Researcher: What surface does this minibinder cover?

Modeller: A mostly helical patch on an archaeal NYN domain-containing protein, where hydrophobic side chains lie among charged ones. The 64-residue binder meets it with two helices and a tail. All structures and effects here come from computational prediction, and none is confirmed by experiment.

Researcher: The target sequence is: MNTMENTERVMIFIDGSNNYHILKNMINNSRKLSDFNYRKFINYITGNRRLVKVCYYNCSLDSNLNKQKYKNQQRFFEKLKRIPGFRVVLCRMQKVKIHGQTIYQVKEDDIHLAVDLIKYAYKDAYDTAVLVSSDGDFVPAILAAREAGKRIENIGYETKFSYHLQQKSDRFIKLKKQEILQLFN

The starting binder, our first reference, is: QTEEEDNVEMRRVLREAMGRVQRAAGSEDAVEVEERALREIASAFREIKERRAAAGDSDSDDQQ

Computed backbone of the complex, before any changes:
Amino acid sequence: MNTMENTERVMIFIDGSNNYHILKNMINNSRKLSDFNYRKFINYITGNRRLVKVCYYNCSLDSNLNKQKYKNQQRFFEKLKRIPGFRVVLCRMQKVKIHGQTIYQVKEDDIHLAVDLIKYAYKDAYDTAVLVSSDGDFVPAILAAREAGKRIENIGYETKFSYHLQQKSDRFIKLKKQEILQLFN
Amino acid sequence: QTEEEDNVEMRRVLREAMGRVQRAAGSEDAVEVEERALREIASAFREIKERRAAAGDSDSDDQQ
């Protein structure tokens, strides 16, 4: 590990909606979620390693359901895009209609994350991927990246984490509420 | 069980797709082969997610 450039190359993959909901529940209105500092968060979990890129995945809200929440969300995403090396990947929530009736909404941000994790592993863009998510459905994707020779770390929270991700990752970090409060402005 | 079967299936799809991409490396169609492989991987992952949602696998701590 120390013989090449002395620095491990890290990419961070953030499941944005999962992370938002976990933080919201953990903080329970003691702080504004808009004050959560993603730049501090990234630096905290990167440590002394070389950060190659951060990929943040989410879906845009439907502006027709609540224009103000949509505008607030877009403002938040624009703020994230200004962080150096921070890529925001947005999908649209898809509505499936049967006989003109909306039946359900399909989100594909998690699929996009999984594909990017594998793609960048194949392209040798990182030595270590840090997955910020407690969604155990990512297990097949992290196993694939590990089979390609990459190291996988998983970030979970003391209030919510995936036991299956913990078992299948090379390293698991469980963040405590006190640590997270230090990352608010 | 179903989760383990999903993991095996996904890894099989990835090995086959990656093999095709590796064999096409440096060829004129390498980009097209890679794009097709990534679409296949996305489709496989989507199918697993849809099966788990349809089966109601909600008792795992991974599904909250």

A candidate replaces the reference only by outranking it. What happens with p.Asn7Asp, in binder helix 1?

Modeller: Asn7 rests against target Leu143. The substitution is expected to reduce affinity. No reliable pose emerges, but a charge beside that leucine may be unfavorable.

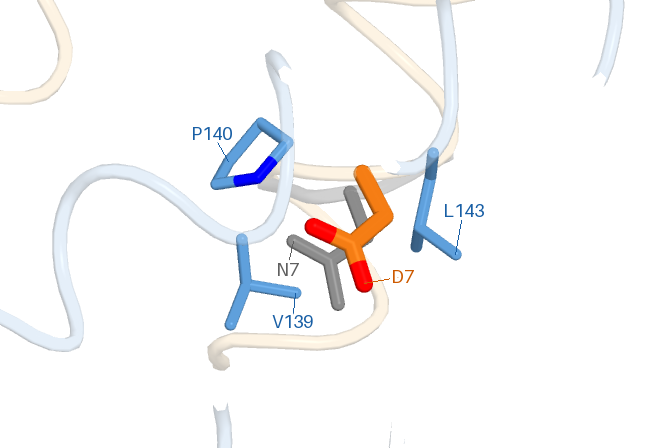
The p.Asn7Asp site with target Val139, Pro140 and Leu143, showing the old side chain in gray, the new in orange and target residues in blue. The close-ups each come from a single predicted structure, whose polar contacts are dashed; the text follows the consensus of the predictions, so the two can differ.

Researcher: And p.Val21Thr, further along that helix?

Modeller: Val21 touches target Tyr122. The candidate ranks about level with the reference. Its placement is uncertain, so threonine's contacts are unknown.

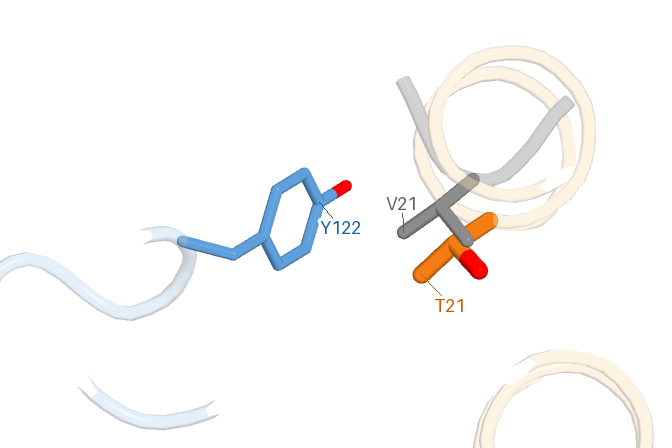
The p.Val21Thr site beside target Tyr122.

Researcher: What about p.Glu34Trp, in helix 2?

Modeller: Glu34 forms a salt bridge with target Lys123. Predicted affinity hardly changes. Tryptophan lies against target Lys119 and Lys123, while binder Asp62 loses its hydrogen bond to target Ser162. The new packing may offset the lost polar contacts.

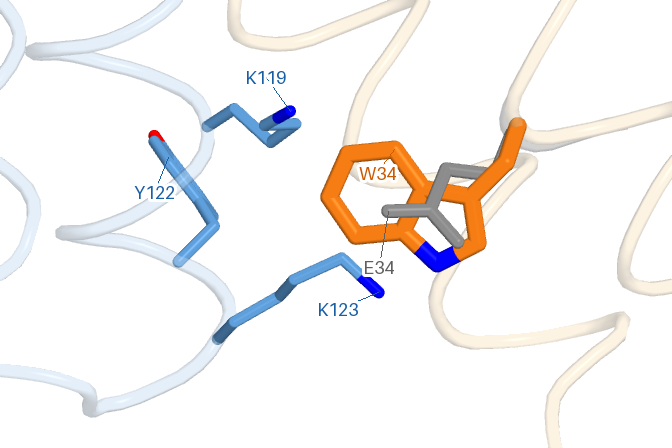
The p.Glu34Trp site with target Lys119, Tyr122 and Lys123.

Researcher: How does p.Val21Ile/p.Asp61Phe fare?

Modeller: Val21 contacts target Tyr122, and Asp61, in the tail, touches target Tyr163 and hydrogen-bonds to its backbone. The ranking stays about the same. Without a dependable pose, I cannot say what either larger side chain does.

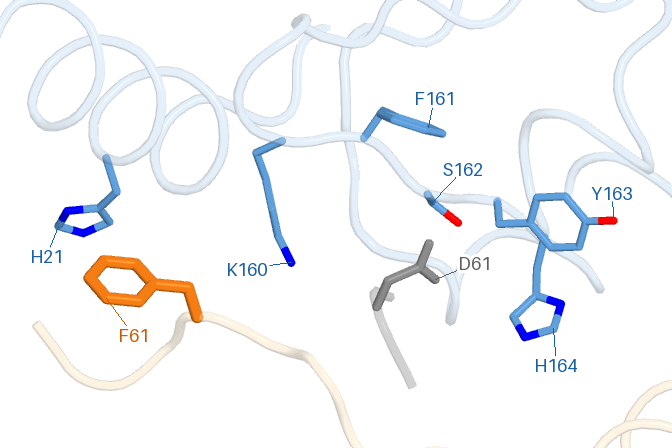
The p.Asp61Phe substitution laid onto the reference pose, near target Ser162, Tyr163 and His164.

Researcher: And p.Gln22Ile/p.Arg46His?

Modeller: Gln22, in helix 1, has no consistent partner, while Arg46, in helix 2, pairs with target Glu108 and leans on Ile111. This candidate ranks lower. Its pose is unresolved. Losing the salt bridge is a plausible cause, but neither substitution is isolated.

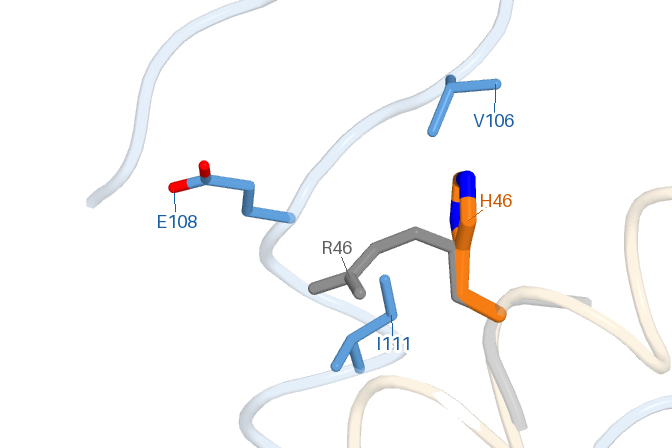
The p.Arg46His site with target Val106, Glu108 and Ile111.

Researcher: What does p.Ala42Ile do?

Modeller: Ala42, in helix 2, only grazes target Ile111 and Val115. Isoleucine is expected to reduce affinity. There is no trustworthy pose, though the space may be too tight for a branched side chain.

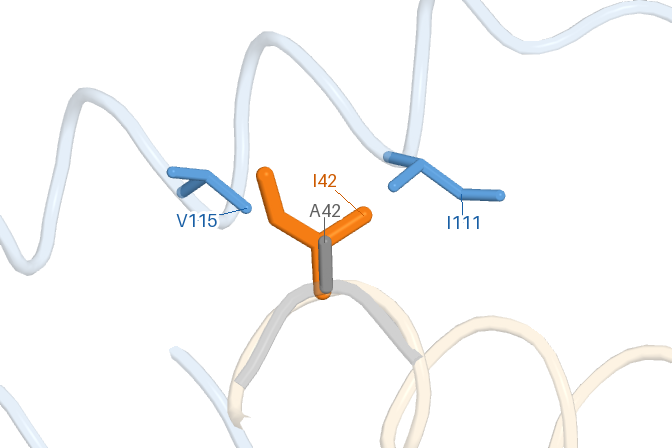
The p.Ala42Ile substitution laid onto the reference pose, with target Ile111 and Val115.

Researcher: What about p.Asp61Glu?

Modeller: Asp61 makes that backbone hydrogen bond to target Tyr163. The candidate ranks much like the reference. The binder shifts, glutamate finds no lasting partner, and binder Asp62 loses its bond to target Ser162, suggesting these tail contacts contribute little.

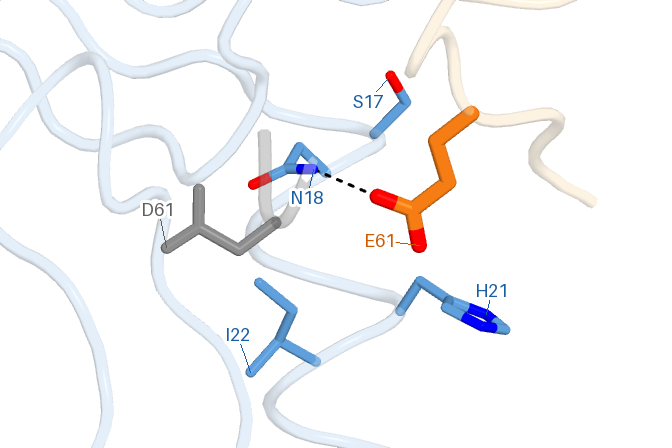
The p.Asp61Glu site, with the old binder laid onto the new pose, near target Ser17, Asn18, His21 and Ile22.

Researcher: And p.Phe45Val/p.Asp61Asn?

Modeller: Phe45, in helix 2, sits among target Ile111, Ala114, Asp137 and Phe138, and binder Asp61 meets target Tyr163. The pair ranks lower. No clear pose results. Valine may suit that partly polar site poorly, although the tail substitution could contribute.

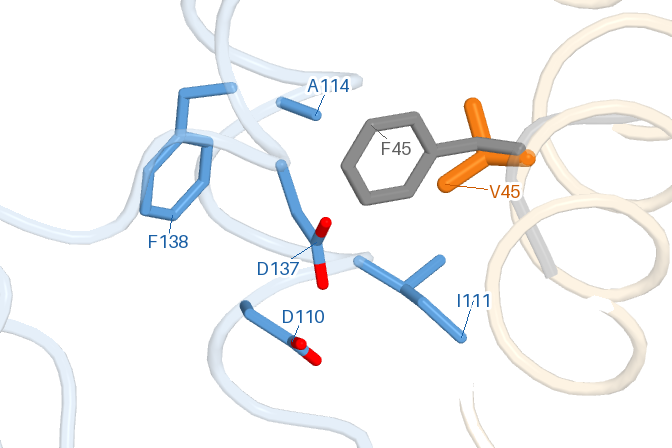
The p.Phe45Val substitution laid onto the reference pose, with target Ile111, Ala114, Asp137 and Phe138.

Researcher: How about p.Arg52Phe?

Modeller: Arg52, in helix 2, forms a salt bridge with target Asp137. Reduced affinity is expected. The new contacts are uncertain, but phenylalanine cannot pair with an acid, which may explain the drop.

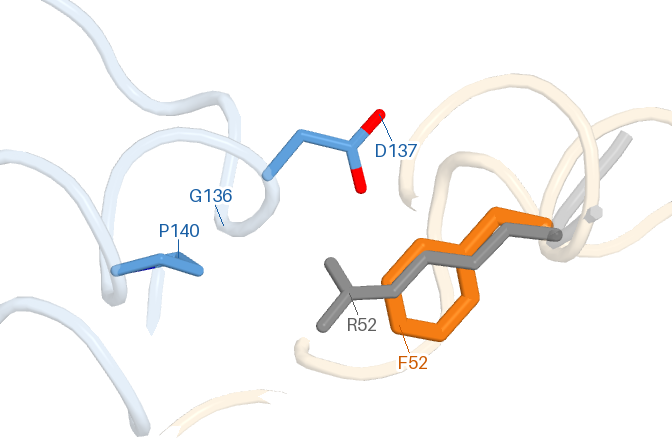
The p.Arg52Phe site with target Gly136, Asp137 and Pro140.

Researcher: What happens with p.Phe45Tyr?

Modeller: Phe45 again starts against target Ile111, Ala114, Asp137 and Phe138. This candidate ranks higher and becomes the reference. Tyrosine keeps the first two contacts and hydrogen-bonds to the backbone of the other two residues. That polar anchoring may outweigh two losses: binder Ile41 leaves target Ile118, and binder Lys49 no longer pairs with target Asp135.

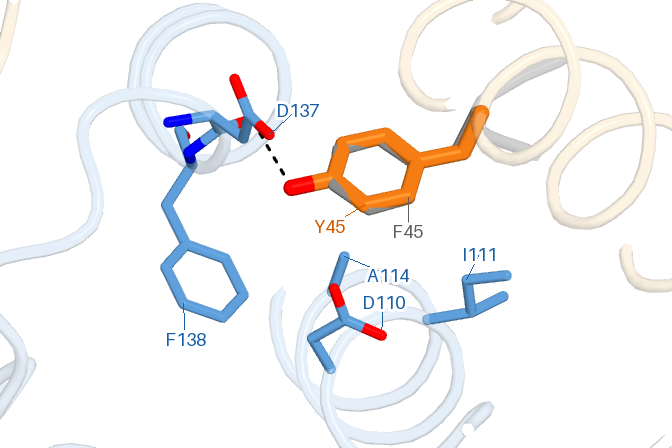
The p.Phe45Tyr site with target Ile111, Ala114, Asp137 and Phe138.

Researcher: With Tyr45 carried forward, what does p.Leu38Gln do?

Modeller: Leu38, in helix 2, nestles against target Val115 and Lys119. Glutamine is expected to reduce affinity. Its position cannot be assigned reliably, but an amide probably suits valine and lysine's hydrocarbon stem less well.

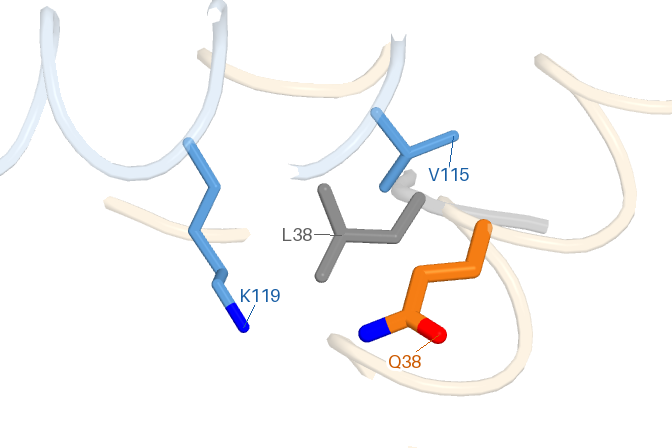
The p.Leu38Gln site with target Val115 and Lys119.

Researcher: And p.Glu3Arg/p.Met10Phe, both in helix 1?

Modeller: In the reference, Glu3 hydrogen-bonds to target His164, and Met10 touches target Pro140. The candidate ranks far higher, so both substitutions are kept. Arg3 pairs with target Asp137 and rests on His164, while Phe10 spans target Ile118 and Pro140.

The pose also shifts. Binder Lys49 regains target Asp135 and lies against Asp137, and binder Glu50 reaches target Val106. Binder Arg11, Leu14 and Tyr45 lose their contacts with target Leu143, Ile118 and Phe138, respectively. Better charge matching and broader hydrophobic packing could both help, and their shares cannot be separated.

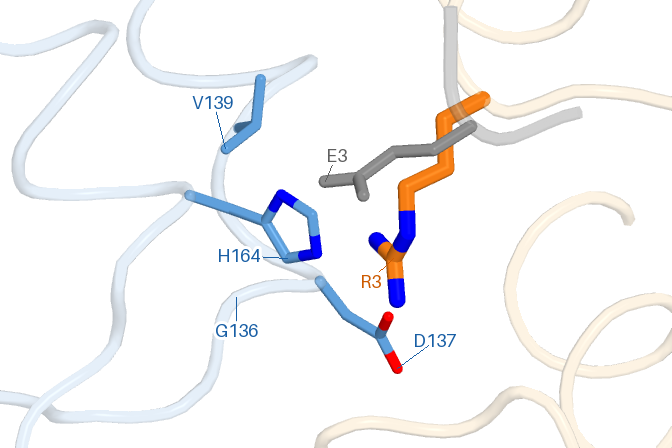
The p.Glu3Arg site with target Gly136, Asp137, Val139 and His164.

Researcher: What about p.Leu14Val?

Modeller: Leu14, in helix 1, now contacts target Tyr122 and Ala144. The substitution is expected to enhance affinity greatly, and it joins the reference. Valine keeps both partners and adds target Ile118. Binder Phe10 and Arg11 reach target Ala144, and Arg11 recovers target Leu143. The smaller side chain probably lets the helix settle more snugly.

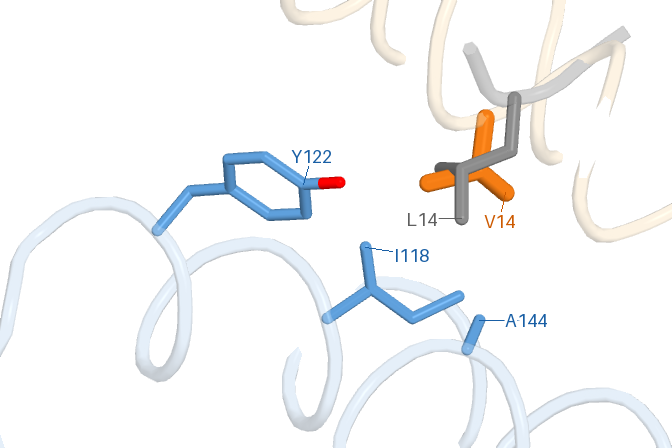
The p.Leu14Val site with target Ile118, Tyr122 and Ala144.

Researcher: How does p.Tyr45His compare?

Modeller: Tyr45 touches target Ile111 and Ala114 and bonds to the Asp137 backbone. Expected affinity is essentially unchanged, so tyrosine stays. Histidine retains the alanine contact and the backbone bond, which may be enough. Binder Lys49 loses its salt bridges to target Asp135 and Asp137, and binder Asp59 approaches those like charges, without evident net cost.

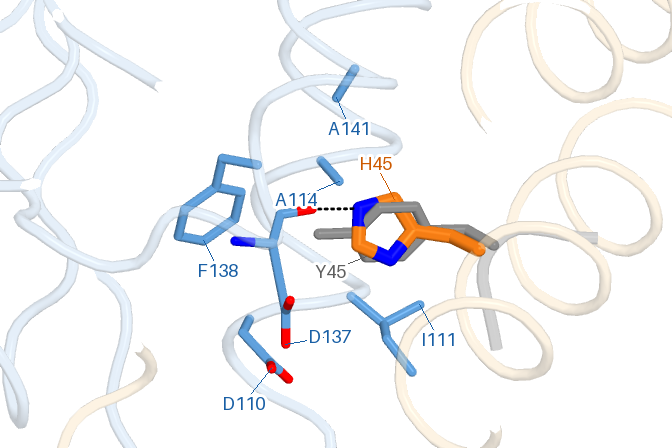
The p.Tyr45His site with target Ile111, Ala114, Asp137 and Ala141.

Researcher: And p.Tyr45Asp?

Modeller: Tyr45 starts with the same packing and backbone bond. The two designs rank about equally, and the reference stands. Aspartate only brushes target Ile111, Ala114 and Asp137, and binder Lys49 loses its salt bridges to target Asp110, Asp135 and Asp137. The contacts do not explain this tolerance.

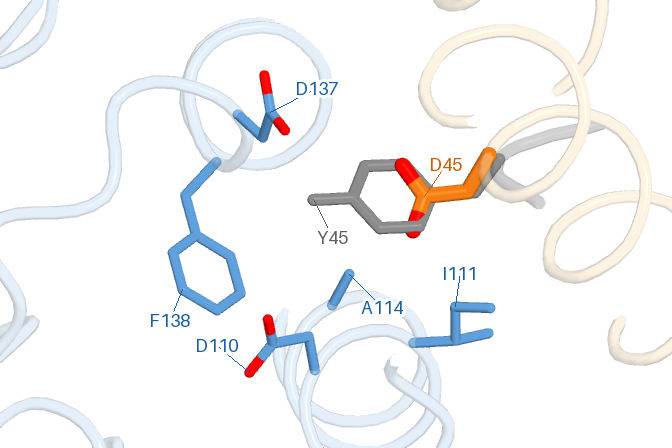
The p.Tyr45Asp site with target Asp110, Ile111, Ala114 and Asp137.

Researcher: Which design is best overall?

Modeller: The one carrying p.Glu3Arg/p.Met10Phe/p.Leu14Val/p.Phe45Tyr. It ranks far higher than the start and has a confidently predicted interface. Its sequence is: QTREEDNVEFRRVVREAMGRVQRAAGSEDAVEVEERALREIASAYREIKERRAAAGDSDSDDQQ

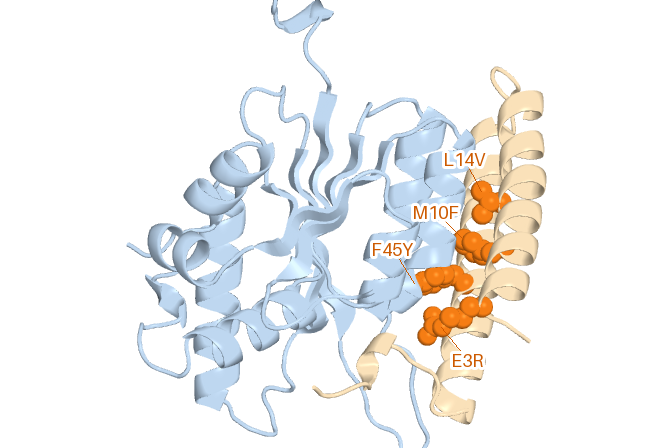
The whole final complex, with the target pale blue, the binder pale orange and side chains that differ from the start as orange spheres.

Researcher: So what does this target want from a binder?

Modeller: On helix 1, the predictions favor compact Val14 against target Ile118, Tyr122 and Ala144. They also favor, as a pair, positive Arg3 near target Asp137 and aromatic Phe10 over target Pro140.

On helix 2, they favor hydrophobic Leu38, small Ala42 and positive Arg52 facing target Asp137, and probably Arg46 facing target Glu108. Tyrosine outranks phenylalanine at binder position 45, although histidine and aspartate do about as well as tyrosine once the helix 1 substitutions are present.

The substitutions at binder positions 21, 34 and 61 bring no predicted gain. The predictions argue against an acid at position 7, a polar amide at 38, branched bulk at 42, an uncharged ring at 52 and possibly valine at 45.